# Fitting a nanobody to a DsrE family protein

The starting design is a nanobody that rests its three binding loops, CDR1 to CDR3, against a largely helical patch of a DsrE family protein from Salinimonas.

Target sequence: MARILVRFTQSPYQGSKAIDGVDFAMAATNYGHQVSALFEGNAVWMWQDDQHPPEGVKNLRKKLNALALFEVEPCYISRSAMSRLQVDIQSDQCVVIDSPGIVALLKQADHVVTF

Starting nanobody: QVQLQESGGGLVQAGGSLRLSCAASGNTFGIIETGWYRQAPGKERELVASIRRRGRTTYADSVKGRFTISRDNAKNTVYLQMNSLKPEDTAVYYCAAAVPEDDEDNEDELIVKDYWGQGTQVTVSS

Folding the sequences together gives this model.
């Protein structure tokens, strides 16, 4: 059993990185790993409600609702990223984390996988 | 779509042991929880034990300390080790897997759908 931190850094729907990261995180729990997620940079937009995905692309905000069911927890969202982008994400699914907290997460993880 | 195949049931004397197996096929990565249920004649089906993706387990009070649920991901198989069997454990044992799927009536929502095996008879004689 390993502690895996999945970092999301890119805007939703810019290529497949965000989708791949969500799929990776959910799959990793099937192997008994402790999996948490960190959303920073432009990835904070993944948590915005009322998304309009491109044609043929699944709604990423809806896929994020599944993370708890697949035991990807906690989901951390960067306070500094939200502040810089002027985004106020309010969800009980997320834990807001500051820069010292992010440093601690990175140090505690056995593996960090960035998308 | 998940298919479940149970095995390992049979007749055993009180105090004996059996190991049930539940082999899963199809979209096994979508399974969030697998459980063993049992149904004795004239009774409702009841949860015996379950195991979640990260390996957290839950047991009915009547089997704690006697039964152990485990999972082998390489074989996509969930086991129920049943020790110190009692005649009251006699039942048909069913394997079930919970899978989140899109709601047909509202594609913006997920529902958890259960897939069931055929059942295997466990009979404990006194």
């Amino acid at each position: 059993m390993a502690r895996i931190l999945v970092r999301f850094t890119q805007s939703p729907y810019q290529g497949s990185k965000a989708i791949d990261g969500v799929d990776f995180a959910m799959a990793a729990t099937n192997y008994g790993h402790q999996v948490s997620a960190l959303f920073e940079g432009n990835a904070v937009w993944m948590w915005q409600d009322d998304q309009h995905p491109p044609e043929g692309v699944k709604n990423l905000r809806k896929k994020l609702n599944a993370l708890a069911l697949f035991e990807v927890e906690p989901c951390y969202i960067s306070r500094s990223a939200m502040s810089r982008l002027q985004v106020d994400i309010q969800s009980d699914q997320c834990v807001v984390i500051d820069s010292p907290g992010i440093v601690a997460l990175l140090k505690q993880a056995d593996h960090v996988v960035t998308f | 779509q998940v298919q479940l195949q149970e095995s390992g049931g049979g007749l055993v004397q009180a105090g004996g042991s059996l190991r049930l197996s539940c082999a899963a096929s199809g979209n096994t990565f979508g399974i969030i929880e697998t459980g063993w249920y049992r149904q004795a004649p004239g009774k409702e089906r009841e949860l015996v034990a379950s195991i979640r993706r990260r390996g957290r387990t839950t047991y009915a009070d009547s089997v704690k300390g006697r039964f152990t649920i485990s999972r082998d991901n390489a074989k996509n198989t969930v086991y129920l080790q049943m020790n110190s069997l009692k005649p009251e454990d006699t039942a048909v044992y069913y394997c079930a897997a919970a899978v989140p799927e899109d709601d047909e009536d509202n594609e913006d929502e997920l529902i958890v759908k259960d897939y069931w095996g055929q059942g295997t008879q466990v009979t404990v004689s006194s």

Numbering is sequential along each chain and follows no antibody scheme. In CDR2, R52 forms a salt bridge with target E71, while R53 and R54 lie against target T29. The binder's I32 and P100 cover the target's hydrophobic L69 and F70, and its F29 and N73 meet target N30. CDR3 also reaches target K62 and A66.

Every structure and binding effect here comes from computer prediction, not measurement. Each round mutates the best design so far, called the reference.

## CDR2 around target T29 and E71

What happens with R53N and R54N? Binder R53 hydrogen-bonds to target T29 and the M26 backbone, and binder R54 leans on target T29, Q34 and E71. The pair is predicted to be severely damaging. No reliable binding pose emerges, perhaps because asparagine is too short to replace R53.

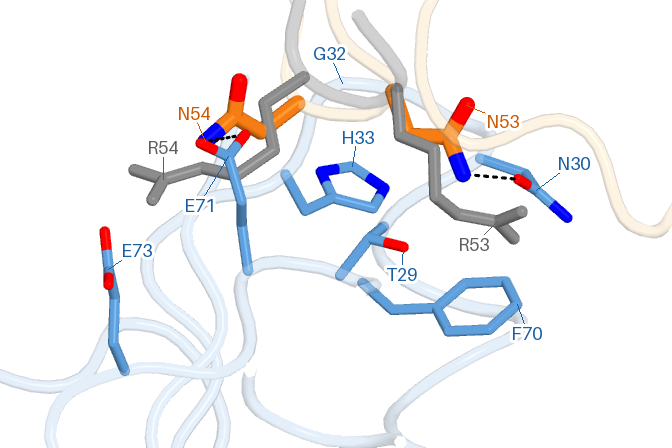
R53N and R54N near target T29, N30, F70 and E71, with old side chains gray, new ones orange and target residues blue. Throughout, dashed lines are the polar contacts of just the one model drawn; the description keeps to bonds found in a majority of the models.

How about R54T, at that same arginine beside target E71, with G55Y, at a glycine that has no lasting contact? This is predicted to be advantageous, and both mutations enter the reference. Binder T54 hydrogen-bonds to target E71, Y55 lies on target Y31 and G32, and framework R71 bonds to target N30, which binder F29 leaves. A small hydroxyl donor and a broad ring plausibly suit this edge, though their contributions cannot be separated.

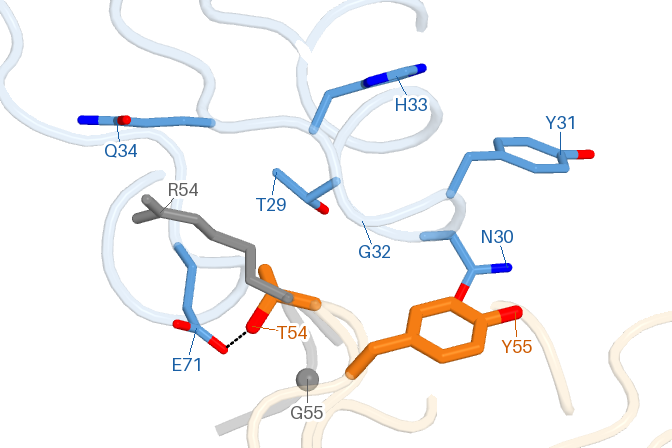
R54T and G55Y beside target T29, Y31, G32 and E71.

What do R52Y and Y55L do to the salt bridge with target E71 and the ring on target Y31 and G32? They are predicted to be very damaging. Binder Y52 only grazes E71, and L55 finds no stable partner. The lost charge and lost ring contact may both matter.

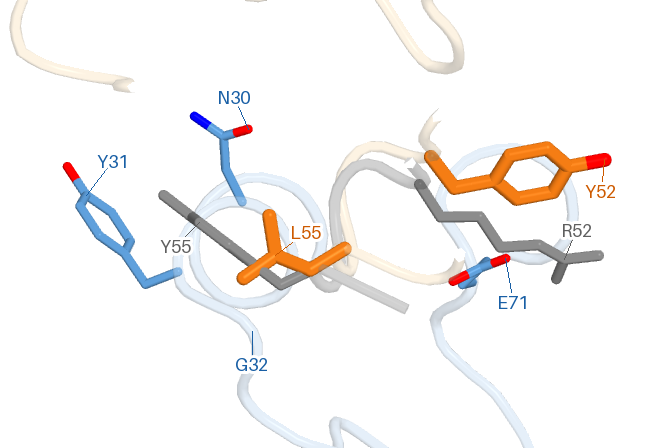
R52Y and Y55L with target N30, Y31, G32 and E71.

And if R53S replaces the arginine bonded to target M26 and T29, while Y55Q replaces that same ring? Heavy damage is predicted, with no dependable placement of the nanobody. Serine probably cannot span the distance that arginine does.

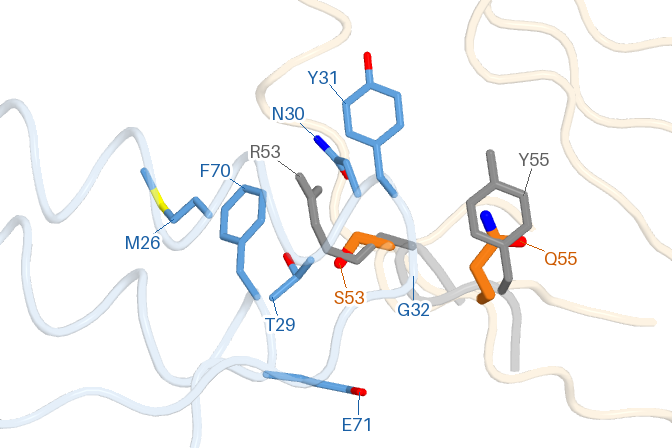
R53S and Y55Q near target M26, T29, Y31 and G32.

How do R52L and Y55H fare as partners for target E71, Y31 and G32? They too are predicted to be strongly damaging. Binder L52 touches E71 but cannot pair with its charge, and H55 merely brushes the target, suggesting that not every ring can stand in for tyrosine.

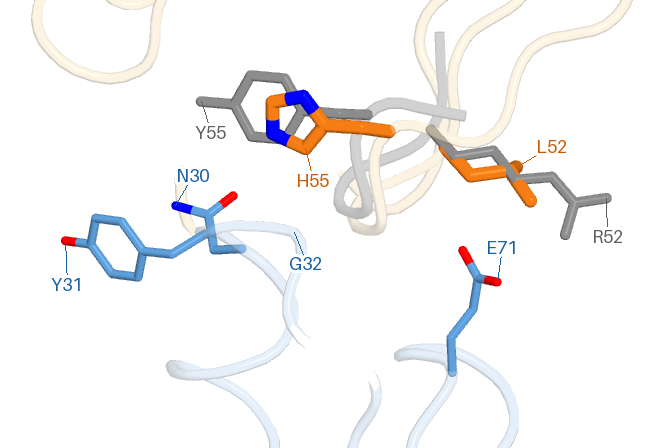
R52L and Y55H facing target N30, Y31, G32 and E71.

## CDR3 and CDR2, from target K62 to E71

Does anything follow from D108Y and I111K, at CDR3 positions with no regular target contact? The mutations are predicted to be advantageous and are carried forward. Binder Y108 bonds through its backbone to target N65, and backbone bonding to target K62 passes from binder E107 to D103 and N106. Since neither new side chain holds the target, the benefit may lie in how the loop settles.

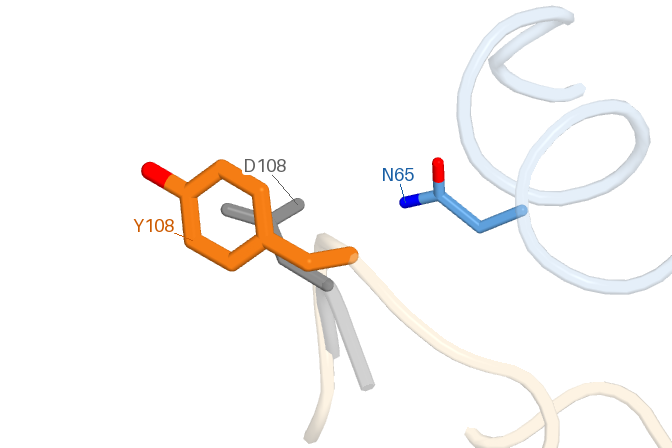
D108Y next to target N65.

What of R52K and D102F, which replace the salt-bridge partners of target E71 and K62, respectively? The combination is predicted to be highly damaging. Both new side chains touch those partners without forming salt bridges, and CDR3 loses its backbone bonds to target K62 and N65. Lysine keeps the positive charge but may lack arginine's geometry, although either mutation could explain the loss.

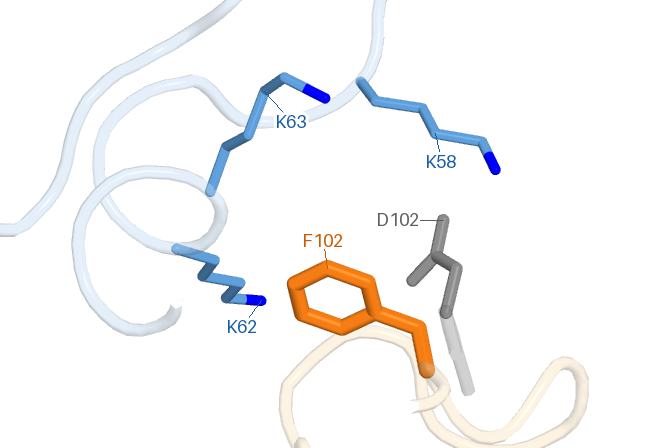
D102F among target K58, K62 and K63.

Binder R56 skims target E71, and binder Y108 bonds to target N65, so what do R56Q and Y108K change? They are predicted to be tolerated, with essentially no difference, and the reference stays. The contacts persist, as might be expected when one is marginal and the other uses the backbone.

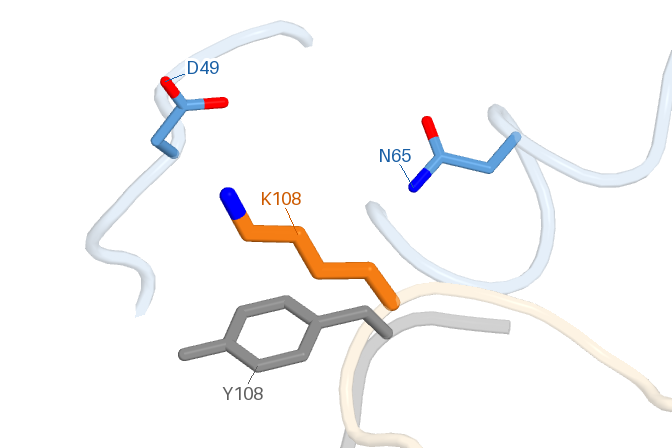
Y108K near target D49 and N65.

## CDR1 and CDR2 near target N30 and F70

What if I32V trims a side chain on target L69 and F70, and R53I replaces the hydrogen-bond donor to target M26 and T29? The result is predicted to be severely damaging. Binder V32 retains only F70, while I53 sits against target T29, N30, F70 and E71 without hydrogen bonds. Filling the arginine's space is apparently not enough.

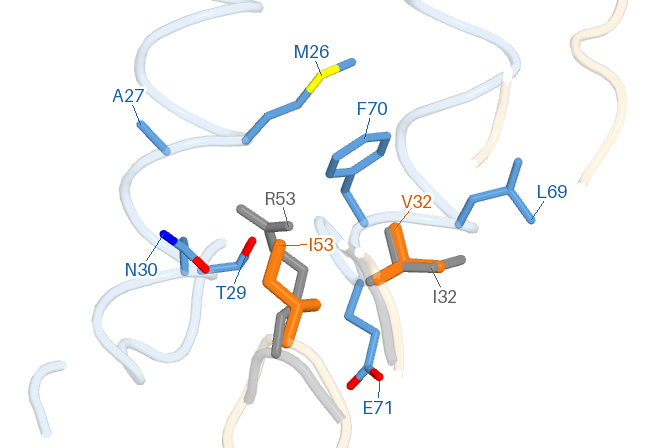
I32V and R53I against target M26, T29, L69 and F70.

How does the design respond to R52K with R53S, altering the links to target E71, M26 and T29 together? Serious damage is predicted, and no trustworthy pose remains. This fits a need for arginine's long reach and flat, hydrogen-bonding tip.

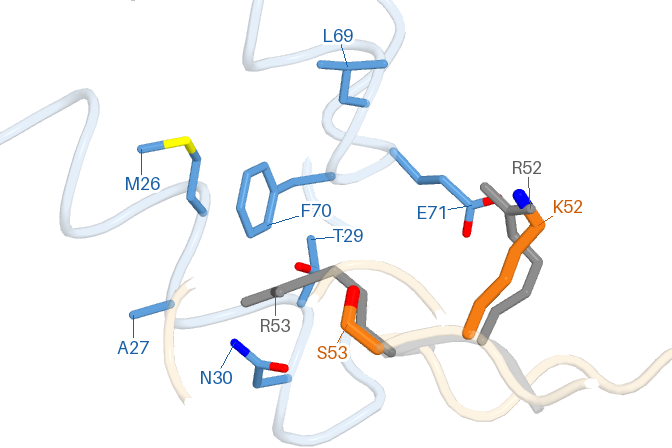
R52K and R53S with target M26, T29, F70 and E71.

What comes of I31L, at a binder position without steady contact, and Y55K, at the ring resting on target G32? They are predicted to be damaging. Neither new residue engages the target, although binder F29 picks up target A27. Losing the tyrosine's flat surface is the likelier cause.

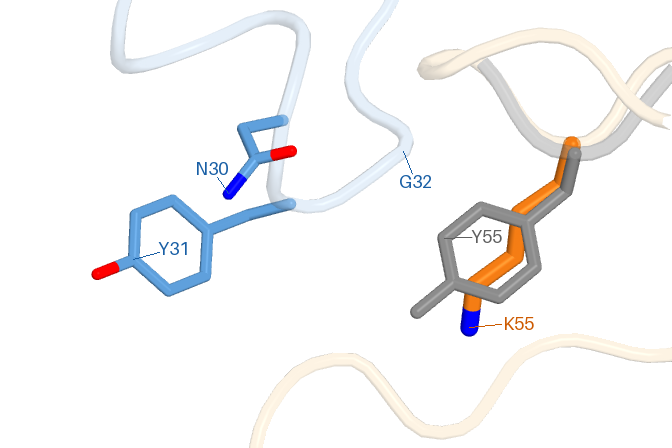
Y55K beside target N30, Y31 and G32.

## Around the target's charged K58, K62 and E71

Binder D102 forms a salt bridge with target K62, which binder E109 just reaches, so what do D102T and E109P do? They are predicted to be damaging. Neither replacement keeps a contact, and the backbone bonds from binder D103 and N106 to K62 vanish. Lost negative charge, proline's stiffness or both may be responsible.

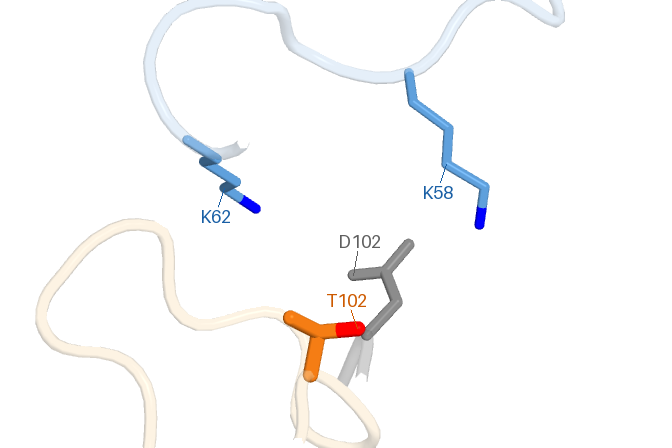
D102T near target K58 and K62.

What about T54D and Y108G, at residues hydrogen-bonded to target E71 and N65, respectively? These are predicted to be very damaging, leaving the pose uncertain. Aspartate would probably repel E71, and glycine may loosen CDR3.

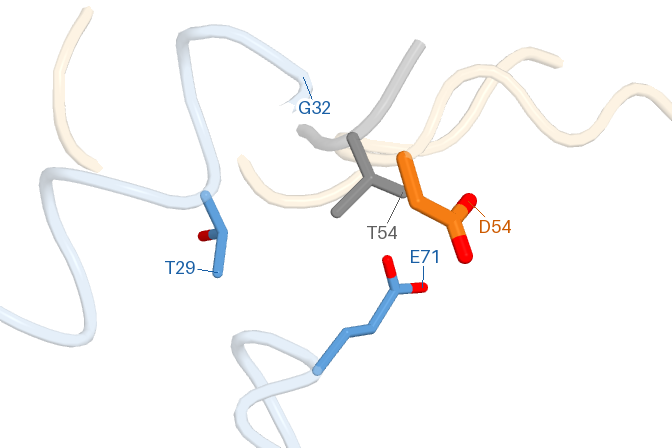
T54D with target T29, G32 and E71.

What happens when P100A changes the proline on target L69 and F70, and D103G changes a residue whose backbone bonds to target K62? The pair is predicted to be advantageous and joins the reference. The pose shifts: binder A100 keeps the proline's partners, G103 lets go, and F29 settles on target M26, A27 and F70. Binder D102 now pairs with target K58 instead of K62. A more flexible loop may permit this new seating.

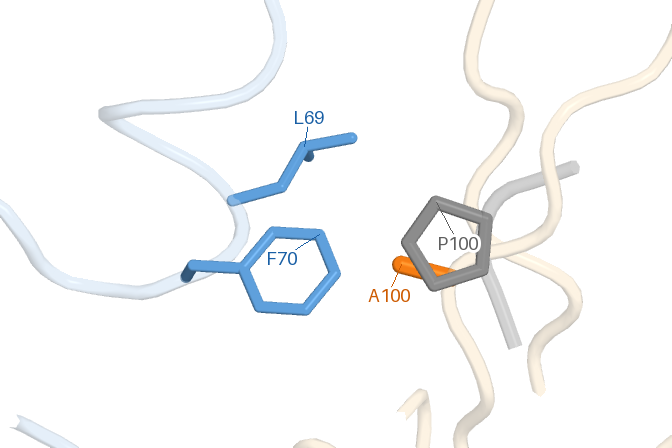
P100A over target L69 and F70.

How do D105L and E107V fare, when both original acids form salt bridges with target K62 and D105 also bonds to the backbone of target N59? They are predicted to be strongly damaging. Binder L105 loses contact, V107 scarcely reaches target K58, and some packing on target Y31, L69 and F70 disappears. Hydrophobic side chains seem a poor match for this lysine-rich stretch.

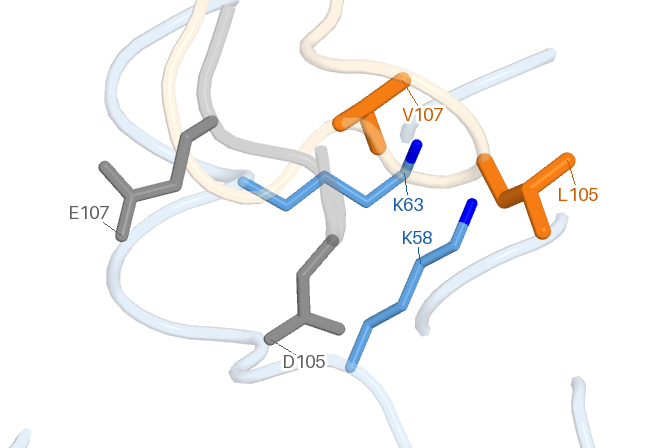
D105L and E107V near target K58 and K63, with the old binder laid onto the new pose.

## The whole interface

The best design carries R54T, G55Y, P100A, D103G, D108Y and I111K. Together they are predicted to be highly advantageous over the start, and the interface is modelled with confidence.

Final nanobody: QVQLQESGGGLVQAGGSLRLSCAASGNTFGIIETGWYRQAPGKERELVASIRRTYRTTYADSVKGRFTISRDNAKNTVYLQMNSLKPEDTAVYYCAAAVAEDGEDNEYELKVKDYWGQGTQVTVSS

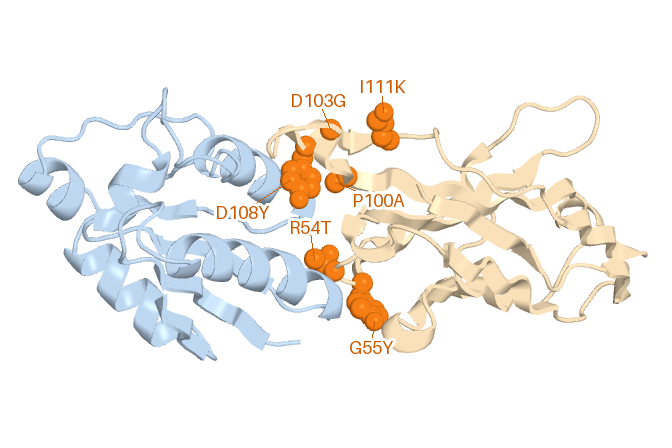
The final complex, with the target pale blue, the binder pale orange and side chains that differ from the start as orange spheres.

Mutations always come in pairs here, so lessons about single positions are inferences. In CDR2, the predictions favor arginine at 52 for target E71 and at 53 for target M26 and T29. They also favor a small, neutral hydrogen-bond donor at 54 and tyrosine at 55, over target Y31 and G32.

Around target M26, L69 and F70, they favor nonpolar or aromatic surfaces, supplied by binder F29, I32, A100, Y108 and L110. Facing target K58 and K62, they favor acids at binder positions 102, 105 and 107. The changes they argue against are replacing R52 or R53, removing Y55, placing an acid at 54 beside target E71, and trading CDR3's salt bridges for uncharged side chains.